A nanobody against a Devosiaceae transglycosylase SLT domain

An arginine on one of the target's loops met the starting nanobody in two ways, lying against a tryptophan and pairing with a glutamate. The target was a transglycosylase SLT domain-containing protein from Devosiaceae, possibly a single domain of it. All structures and effects on binding described here were computed from models of the complex, and none was measured.

Target sequence: MTPAQRSVVWQNLFIALTRFESNYIPTVSFNETDFDPRLVERNGDPVISRGLLQISIGSANGYMCRIEDAQQLHDPETNLRCAVRIASRWVQRDGVITGGTAGAWRGMARYWSPFRRDDSRNSIMQSVRSSPGC

Starting nanobody: EVQLVESGGGLVQAGGSLRLFCAASGFPVDDYFMAWLRQAPGKRREWVALITPFDSTDYADSVKDRFTISRDNAKNTVSLQMNSLKPEDTAIYFCAREDPGYYDLWGQGTQVTVSS

The two are predicted to dock like this:
């Protein structure tokens, strides 16, 4: 695959994933702690998934996205840049975009739940397979 | 069943050292961000140290250069070496698993008491 073909693959991948995570709405938030109160940020605050790719500030900074204020994750460019960093780390480590099963997810399935369900995963991966050079 | 069990806490004099261990079962520790947190009496729980699946580490400013987090994948353990201990380090220490962006599994904690 050429560098241009890889770029198109990543673009289509994130476009498809963003639909499942936020329906392209950068202002959406989801309080993870409401569903499991044991889920807390390092400072004890609730875990809030934010923006296009539903990233929390604690995970963003664990991946060195350097987010100073959680509201910055509602900026589409900031959110997407961090999502690419997260995805690249797991894809580079695992050698696959997605894979695995419960308890042993690989690639992007380690972070984003749409890759953990057959219907949404197949929809996302069909977008990738439609990319030039696939 | 997934579980974290801390050990190695105790009473130590100021300036001393102590090593904490966190034994994990039901999952491989090198697939997760693993952390140590602590809670002193009457205070909020505070983050202490982090080790990532990519072997990066990070520390709270208050413990930087004194504490070292490490991971033994063969034993499925995370440890915290604590040197130059101060009375301010007195707390219950918790091991936690991070499922990207939040802590989703905790141990019951181990007490560390640093006397003057």
């Amino acid at each position: 695959m050429t560098p241009a073909q890889r770029s198109v693959v990543w673009q289509n991948l994130f476009i498809a994933l963003t639909r499942f995570e936020s329906n392209y709405i950068p202002t959406v938030s989801f309080n993870e702690t409401d569903f499991d109160p044991r889920l807390v940020e390092r400072n004890g605050d609730p875990v809030i998934s934010r923006g296009l790719l539903q990233i929390s500030i604690g995970s963003a900074n664990g991946y060195m996205c350097r987010i100073e204020d959680a509201q910055q994750l509602h900026d589409p460019e900031t959110n997407l840049r961090c999502a690419v960093r997260i995805a690249s780390r797991w894809v580079q480590r695992d050698g696959v975009i997605t894979g695995g099963t419960a308890g042993a997810w690989r690639g992007m399935a380690r972070y984003w739940s749409p890759f953990r369900r057959d219907d949404s995963r197949n929809s996302i991966m069909q977008s990738v397979r439609s990319s030039p050079g696939c | 069943e997934v579980q974290l069990v801390e050990s190695g806490g105790g009473l130590v004099q100021a300036g001393g050292s102590l090593r904490l261990f966190c034994a994990a079962s039901g999952f491989p520790v090198d697939d997760y961000f693993m952390a140590w947190l602590r809670q002193a009496p009457g205070k909020r729980r505070e983050w202490v140290a982090l080790i990532t699946p990519f072997d990066s580490t990070d520390y709270a400013d208050s413990v930087k250069d004194r504490f070292t987090i490490s991971r033994d994948n063969a034993k499925n353990t995370v440890s915290l070496q604590m040197n130059s201990l101060k009375p301010e380090d007195t707390a219950i220490y918790f091991c936690a698993r991070e499922d990207p962006g939040y802590y989703d599994l905790w141990g019951q904690g181990t007490q560390v008491t640093v006397s003057s």

Numbering is sequential along each chain and follows no antibody scheme. The arginine was target R42, and its partners were the binder's framework W47 and CDR3 E98. In CDR1, D30 and D31 formed salt bridges among target R93, R106 and R110, while F33 rested on target G62 and Y63. In CDR2, P53 and F54 lay against target W90.

1. The first mutation, L50->T, replaced a CDR2 leucine that only grazed target R42. Predicted binding was improved, and the mutant became the working design. The threonine also touched R42 only lightly, so the contacts gave no clear explanation, although a small polar side chain may suit the neighborhood of a charged group better than leucine does.

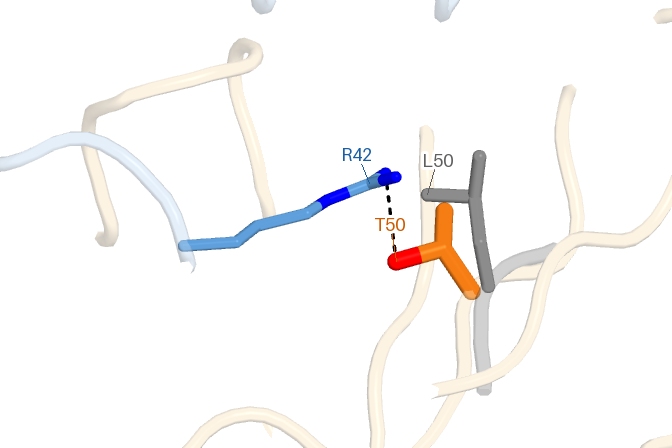
L50->T beside target R42, with the old side chain in gray, the new one in orange and the target in blue. Only one of the repeated predictions is pictured each time, with dashes for its possible hydrogen bonds; a bond that most other predictions lack is treated as absent in the text.

2. Y103 in CDR3 had no lasting contact with the target. With Y103->I, the modelled interaction got stronger, and the mutation was kept. The backbone of I103 hydrogen-bonded to that of target V40. Binder P100 and Y102 gained packing on target Y63 and V47, respectively, while binder P53 lost a hydrogen bond to target R93 and binder D58 a salt bridge to target R42. The smaller side chain probably let CDR3 settle against the target's loop.

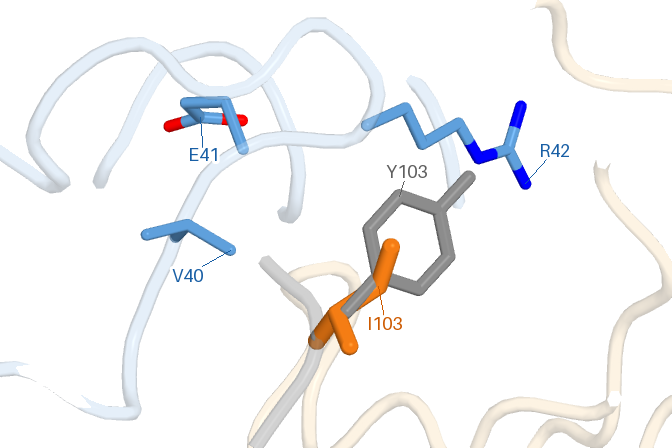
Y103->I near target V40, E41 and R42, with the old binder laid onto the new pose.

3. I103->L changed the shape of the side chain whose backbone now paired with target V40. Computed binding stayed about level, and isoleucine was retained. Leucine preserved the hydrogen bond and added packing on V40, which suggested that the backbone pairing mattered more than where the side chain branched.

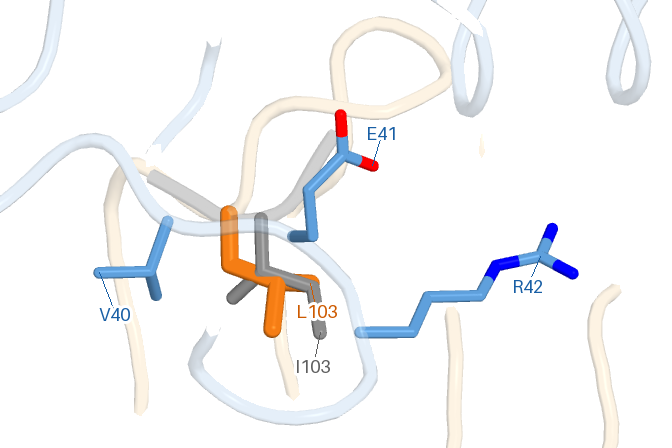
I103->L with target V40, E41 and R42.

4. This mutant combined T50->L in CDR2 with P100->G in CDR3. In the working design, T50 was now modelled hydrogen-bonding to target R42, and P100 rested on target Y63. The mutant was expected to be a weaker binder and was set aside. L50 merely brushed R42, though binder E98 gained packing there, and G100 traded the Y63 contact for a backbone hydrogen bond with target S59. The lost hydroxyl fitted the result of mutant 1, but the lost proline ring could also have contributed.

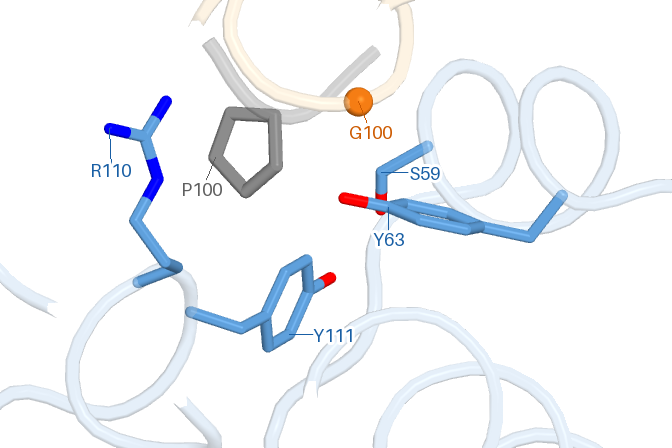
P100->G among target S59, Y63, R110 and Y111.

5. L105->V shortened a CDR3 residue that made no steady contact with the target. Predicted binding was essentially unchanged, so leucine stayed. Valine made no steady contact either, as might be expected at the margin of the interface.

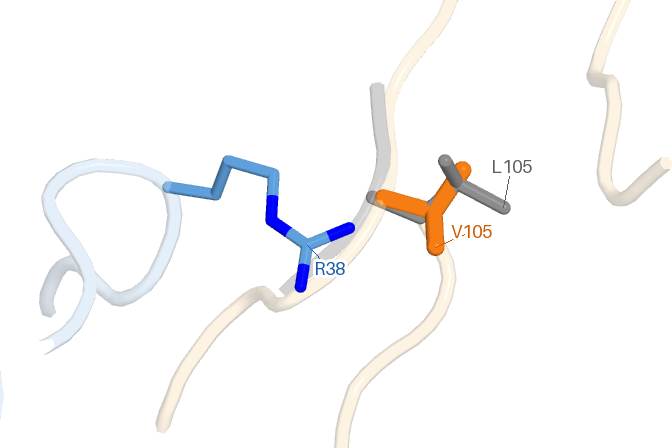
L105->V near target R38.

6. D30->R reversed the charge of a CDR1 residue that, in the working design, held target R93 through a backbone hydrogen bond. The modelled interaction was about as strong as before, and the mutation was not adopted. Arginine kept the bond, and binder Y32 gained packing on target R110. A contact made by the main chain could apparently tolerate a very different side chain.

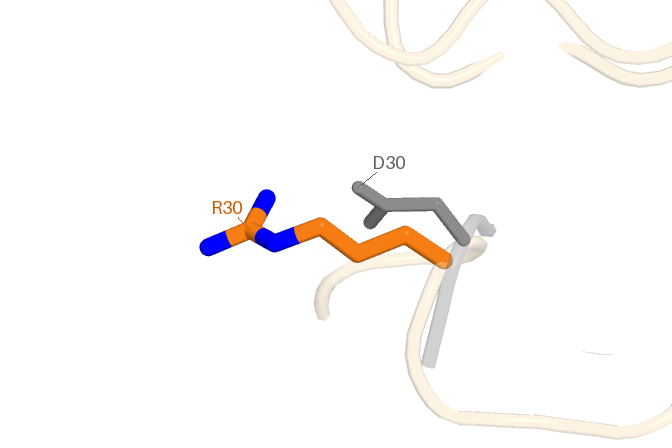
D30->R, with no target residue close enough to be drawn.

7. Y32->N removed a CDR1 ring that lightly touched target R110. Computed binding hardly moved, and tyrosine remained. Asparagine brushed R110 in the same way, while binder F33 picked up contact with target W90. The ring at position 32 seemed to contribute little.

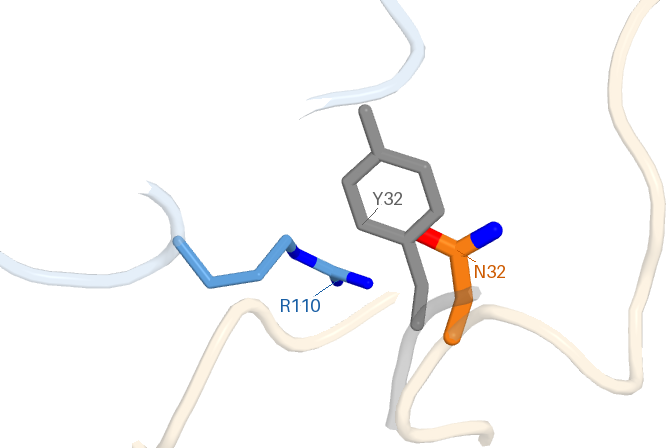
Y32->N beside target R110.

8. The CDR3 side chain removed by Y102->G had lain against target L39, V40 and V47. This mutant was expected to be a stronger binder, and it became the working design. Glycine scarcely touched those residues, and binder P100 lost its packing on target Y63. Lost contacts could not account for a gain, but glycine may have relieved crowding or allowed a backbone turn that larger residues disfavor.

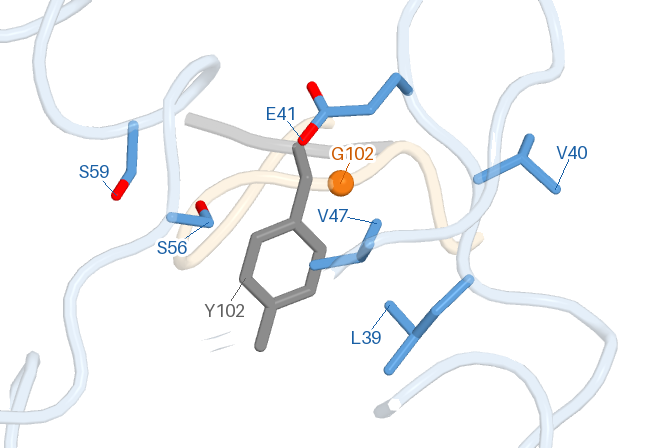
Y102->G facing target L39, V40, E41, V47, S56 and S59.

9. G102->I placed a branched side chain where glycine had only skimmed target L39, V40 and V47. Computed binding went down, and glycine was retained. Isoleucine packed against target L39, V47 and S59. Binder P100 regained target Y63 and binder D31 gained a salt bridge to target R110, but binder D30 lost its hydrogen bond to target R93. Since both tyrosine and isoleucine fared worse than glycine despite their packing, space or backbone freedom probably mattered more here.

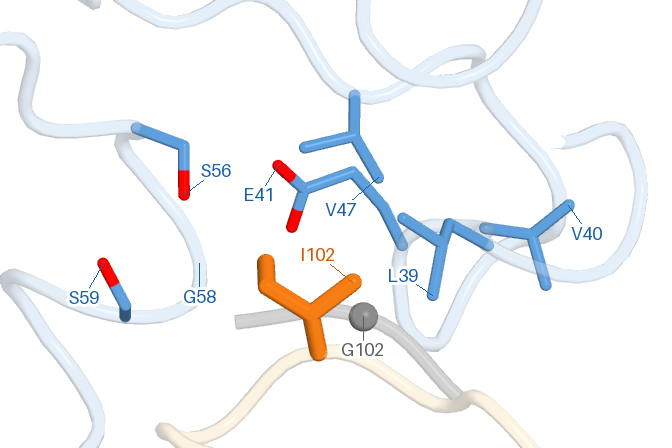
G102->I with target L39, V40, V47 and S59 among the surrounding residues.

10. S56->T in CDR2 was paired with P100->L in CDR3. Binder S56 had no regular target contact, whereas P100 by now lay on target Y111 and made a backbone hydrogen bond to target S59. Predicted binding was improved, and both mutations were carried forward. T56 just reached target R89. L100 packed against target E32, L39 and Y111, and its backbone bonded to target S56 and S59. Binder G101 also bonded to S59, and binder D104 and D31 packed on target L39 and R110, respectively, while binder R44 lost a hydrogen bond to target N43. Leucine's longer reach offered a plausible explanation, but neither mutation was tested alone.

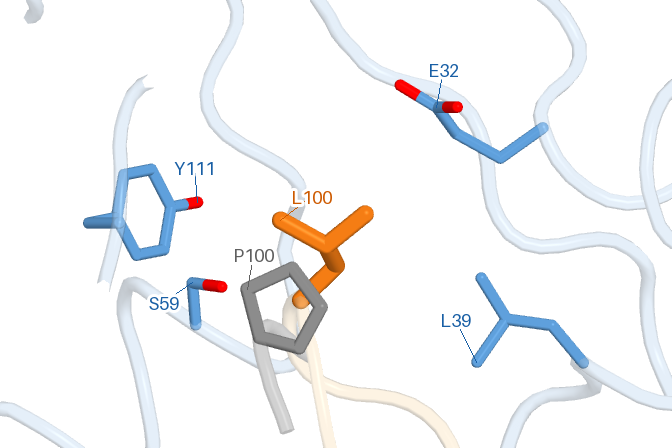
P100->L among target E32, L39, S59 and Y111.

11. D31->Q neutralized the CDR1 aspartate that formed salt bridges with target R93 and R106 and met target R110 through packing and a backbone hydrogen bond. The modelled interaction got weaker, so aspartate stayed. Glutamine kept the backbone bond and touched target A104, but its salt bridges were gone. Binder D99 gained one with R110, while binder L100 lost target E32. The arginine cluster most likely called for a negative charge at position 31.

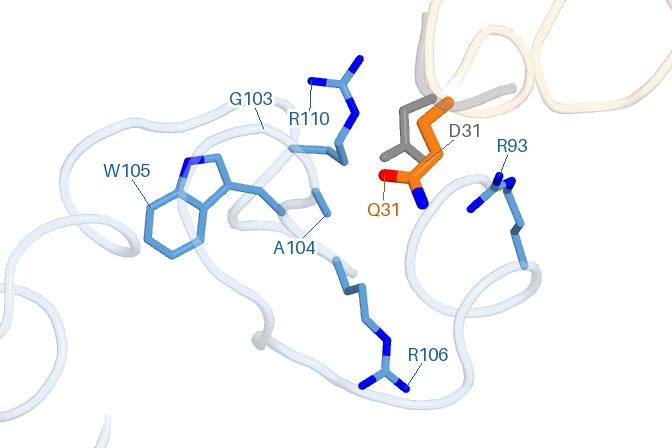
D31->Q near target R93, A104, R106 and R110.

12. In CDR3, I103->P replaced the residue that paired with the backbone of target V40 and now also leaned on target R42. Predicted binding was greatly reduced, and the mutant was dropped. Proline only grazed target R38, L39 and V40. Binder W106 gained contact with R38, but binder L100 lost target L39 and S59, and binder D31 its packing on target R110. Proline has a constrained backbone and no amide hydrogen, which probably prevented the pairing that isoleucine and leucine had both allowed.

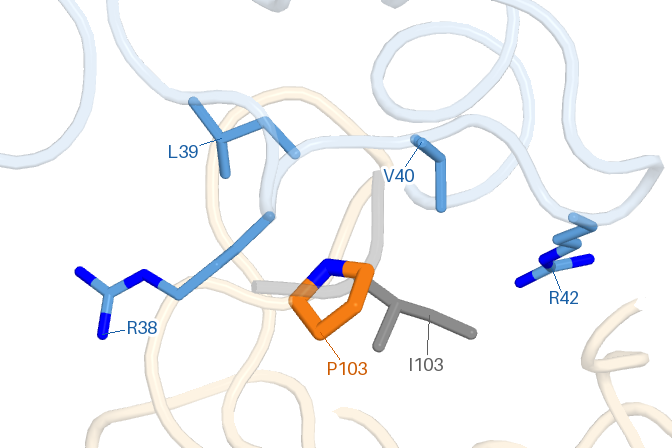
I103->P beside target R38, L39, V40 and R42.

13. D99->L put a hydrophobic side chain at a CDR3 position that had only slight contact with target L39. Computed binding went down sharply, and D99 was kept. Leucine hardly touched L39 either, but neighboring L100 lost its packing on L39 and its hydrogen bond to target S59. Binder D31 exchanged its backbone bond to target R110 for a salt bridge, and binder P53 regained its bond to target R93. The aspartate may have acted indirectly, by maintaining the shape of CDR3.

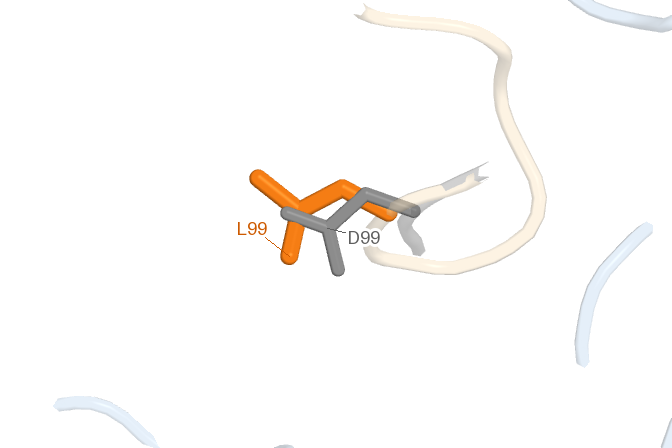
D99->L, with no target residue near enough to be shown.

14. F33->L exchanged the CDR1 ring lying on target G62 and Y63 for an aliphatic side chain. The mutant was expected to be a much weaker binder and was not taken further. Leucine still touched both residues, and binder R44 gained polar contacts with target N43 and D45. However, binder L100 lost target E32 and L39, and binder D31 its packing on target R110. A flat ring probably fitted the helix surface at a glycine better, helping to seat the surrounding loops.

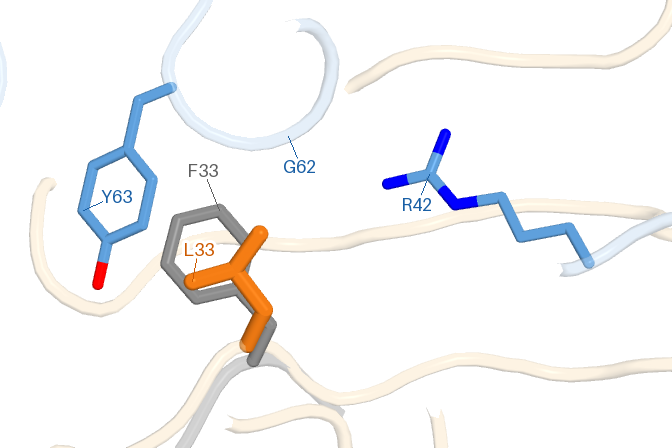
F33->L with target R42, G62 and Y63.

15. G101->D added a carboxylate to the CDR3 residue whose backbone hydrogen-bonded to target S59. The modelled interaction became far weaker, so glycine remained. The aspartate lay close to the like charge of target E32, and the S59 bond was gone. Binder L100 again lost target E32 and L39, and binder D31 its packing on target R110. Repulsion was a likely cause, perhaps compounded by the loss of glycine's flexibility.

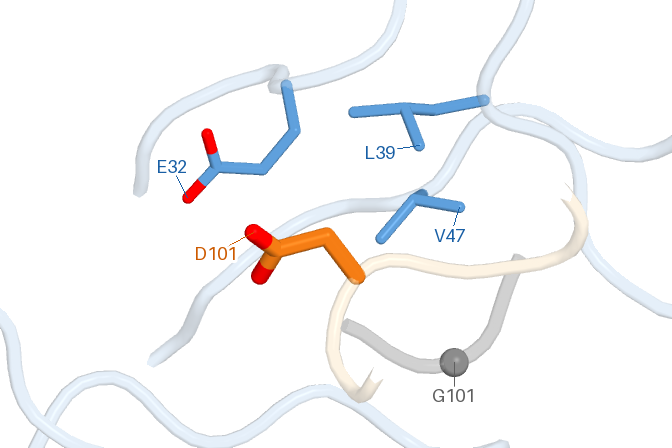
G101->D near target E32, L39 and V47, with the old binder laid onto the new pose.

16. Y32->R introduced a positive charge in CDR1, where tyrosine had skimmed target R110. Predicted binding was reduced, and the mutation was discarded. The new arginine sat near R110. Binder D31 gained a salt bridge to R110 but stopped packing on it, and binder D30 lost its hydrogen bond to target R93. Because neutral asparagine had been tolerated, charge repulsion was a likelier cause than loss of the ring.

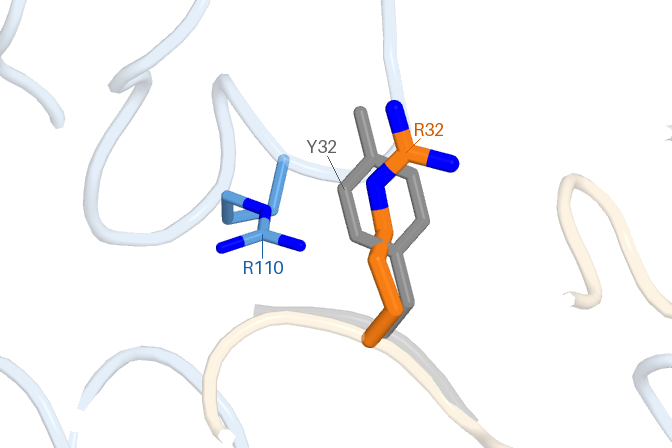
Y32->R next to target R110.

The best design overall was mutant 10, carrying L50->T, S56->T, P100->L, Y102->G and Y103->I. Its interface was modelled with confidence, and it was expected to be a much stronger binder than the starting nanobody.

Final nanobody: EVQLVESGGGLVQAGGSLRLFCAASGFPVDDYFMAWLRQAPGKRREWVATITPFDTTDYADSVKDRFTISRDNAKNTVSLQMNSLKPEDTAIYFCAREDLGGIDLWGQGTQVTVSS

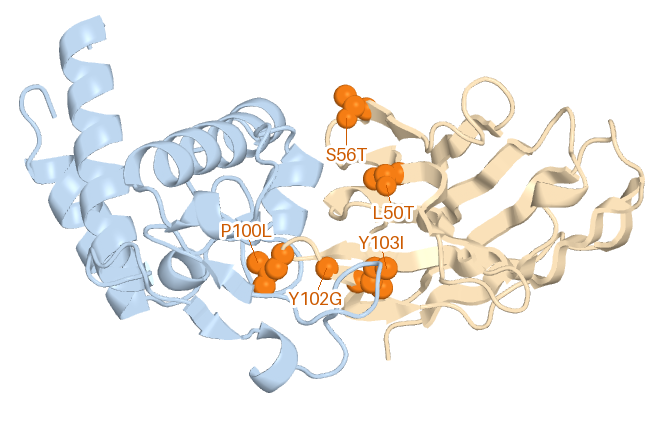
The final complex, with the target in pale blue, the binder in pale orange and the side chains that differ from the start as orange spheres.

Against this target, the predictions favored an acid at binder position 31 facing target R93 and R106, an aromatic ring at 33 over target G62 and Y63, and a small polar residue at 50 beside target R42. Binder W47 and E98 also engaged R42, and P53 and F54 covered target W90, although these positions were never varied. In CDR3, the models preferred aspartate at 99, leucine at 100 (tested only alongside T56), glycine at 101 and 102, and isoleucine or leucine at 103, with its backbone paired to target V40.

Binder positions 30 and 105 tolerated the changes tried, and 32 accepted a neutral replacement. The predictions argued against a positive charge at 32 near target R110, a negative charge at 101 near target E32, leucine at 33 or 99, bulk at 102 and proline at 103.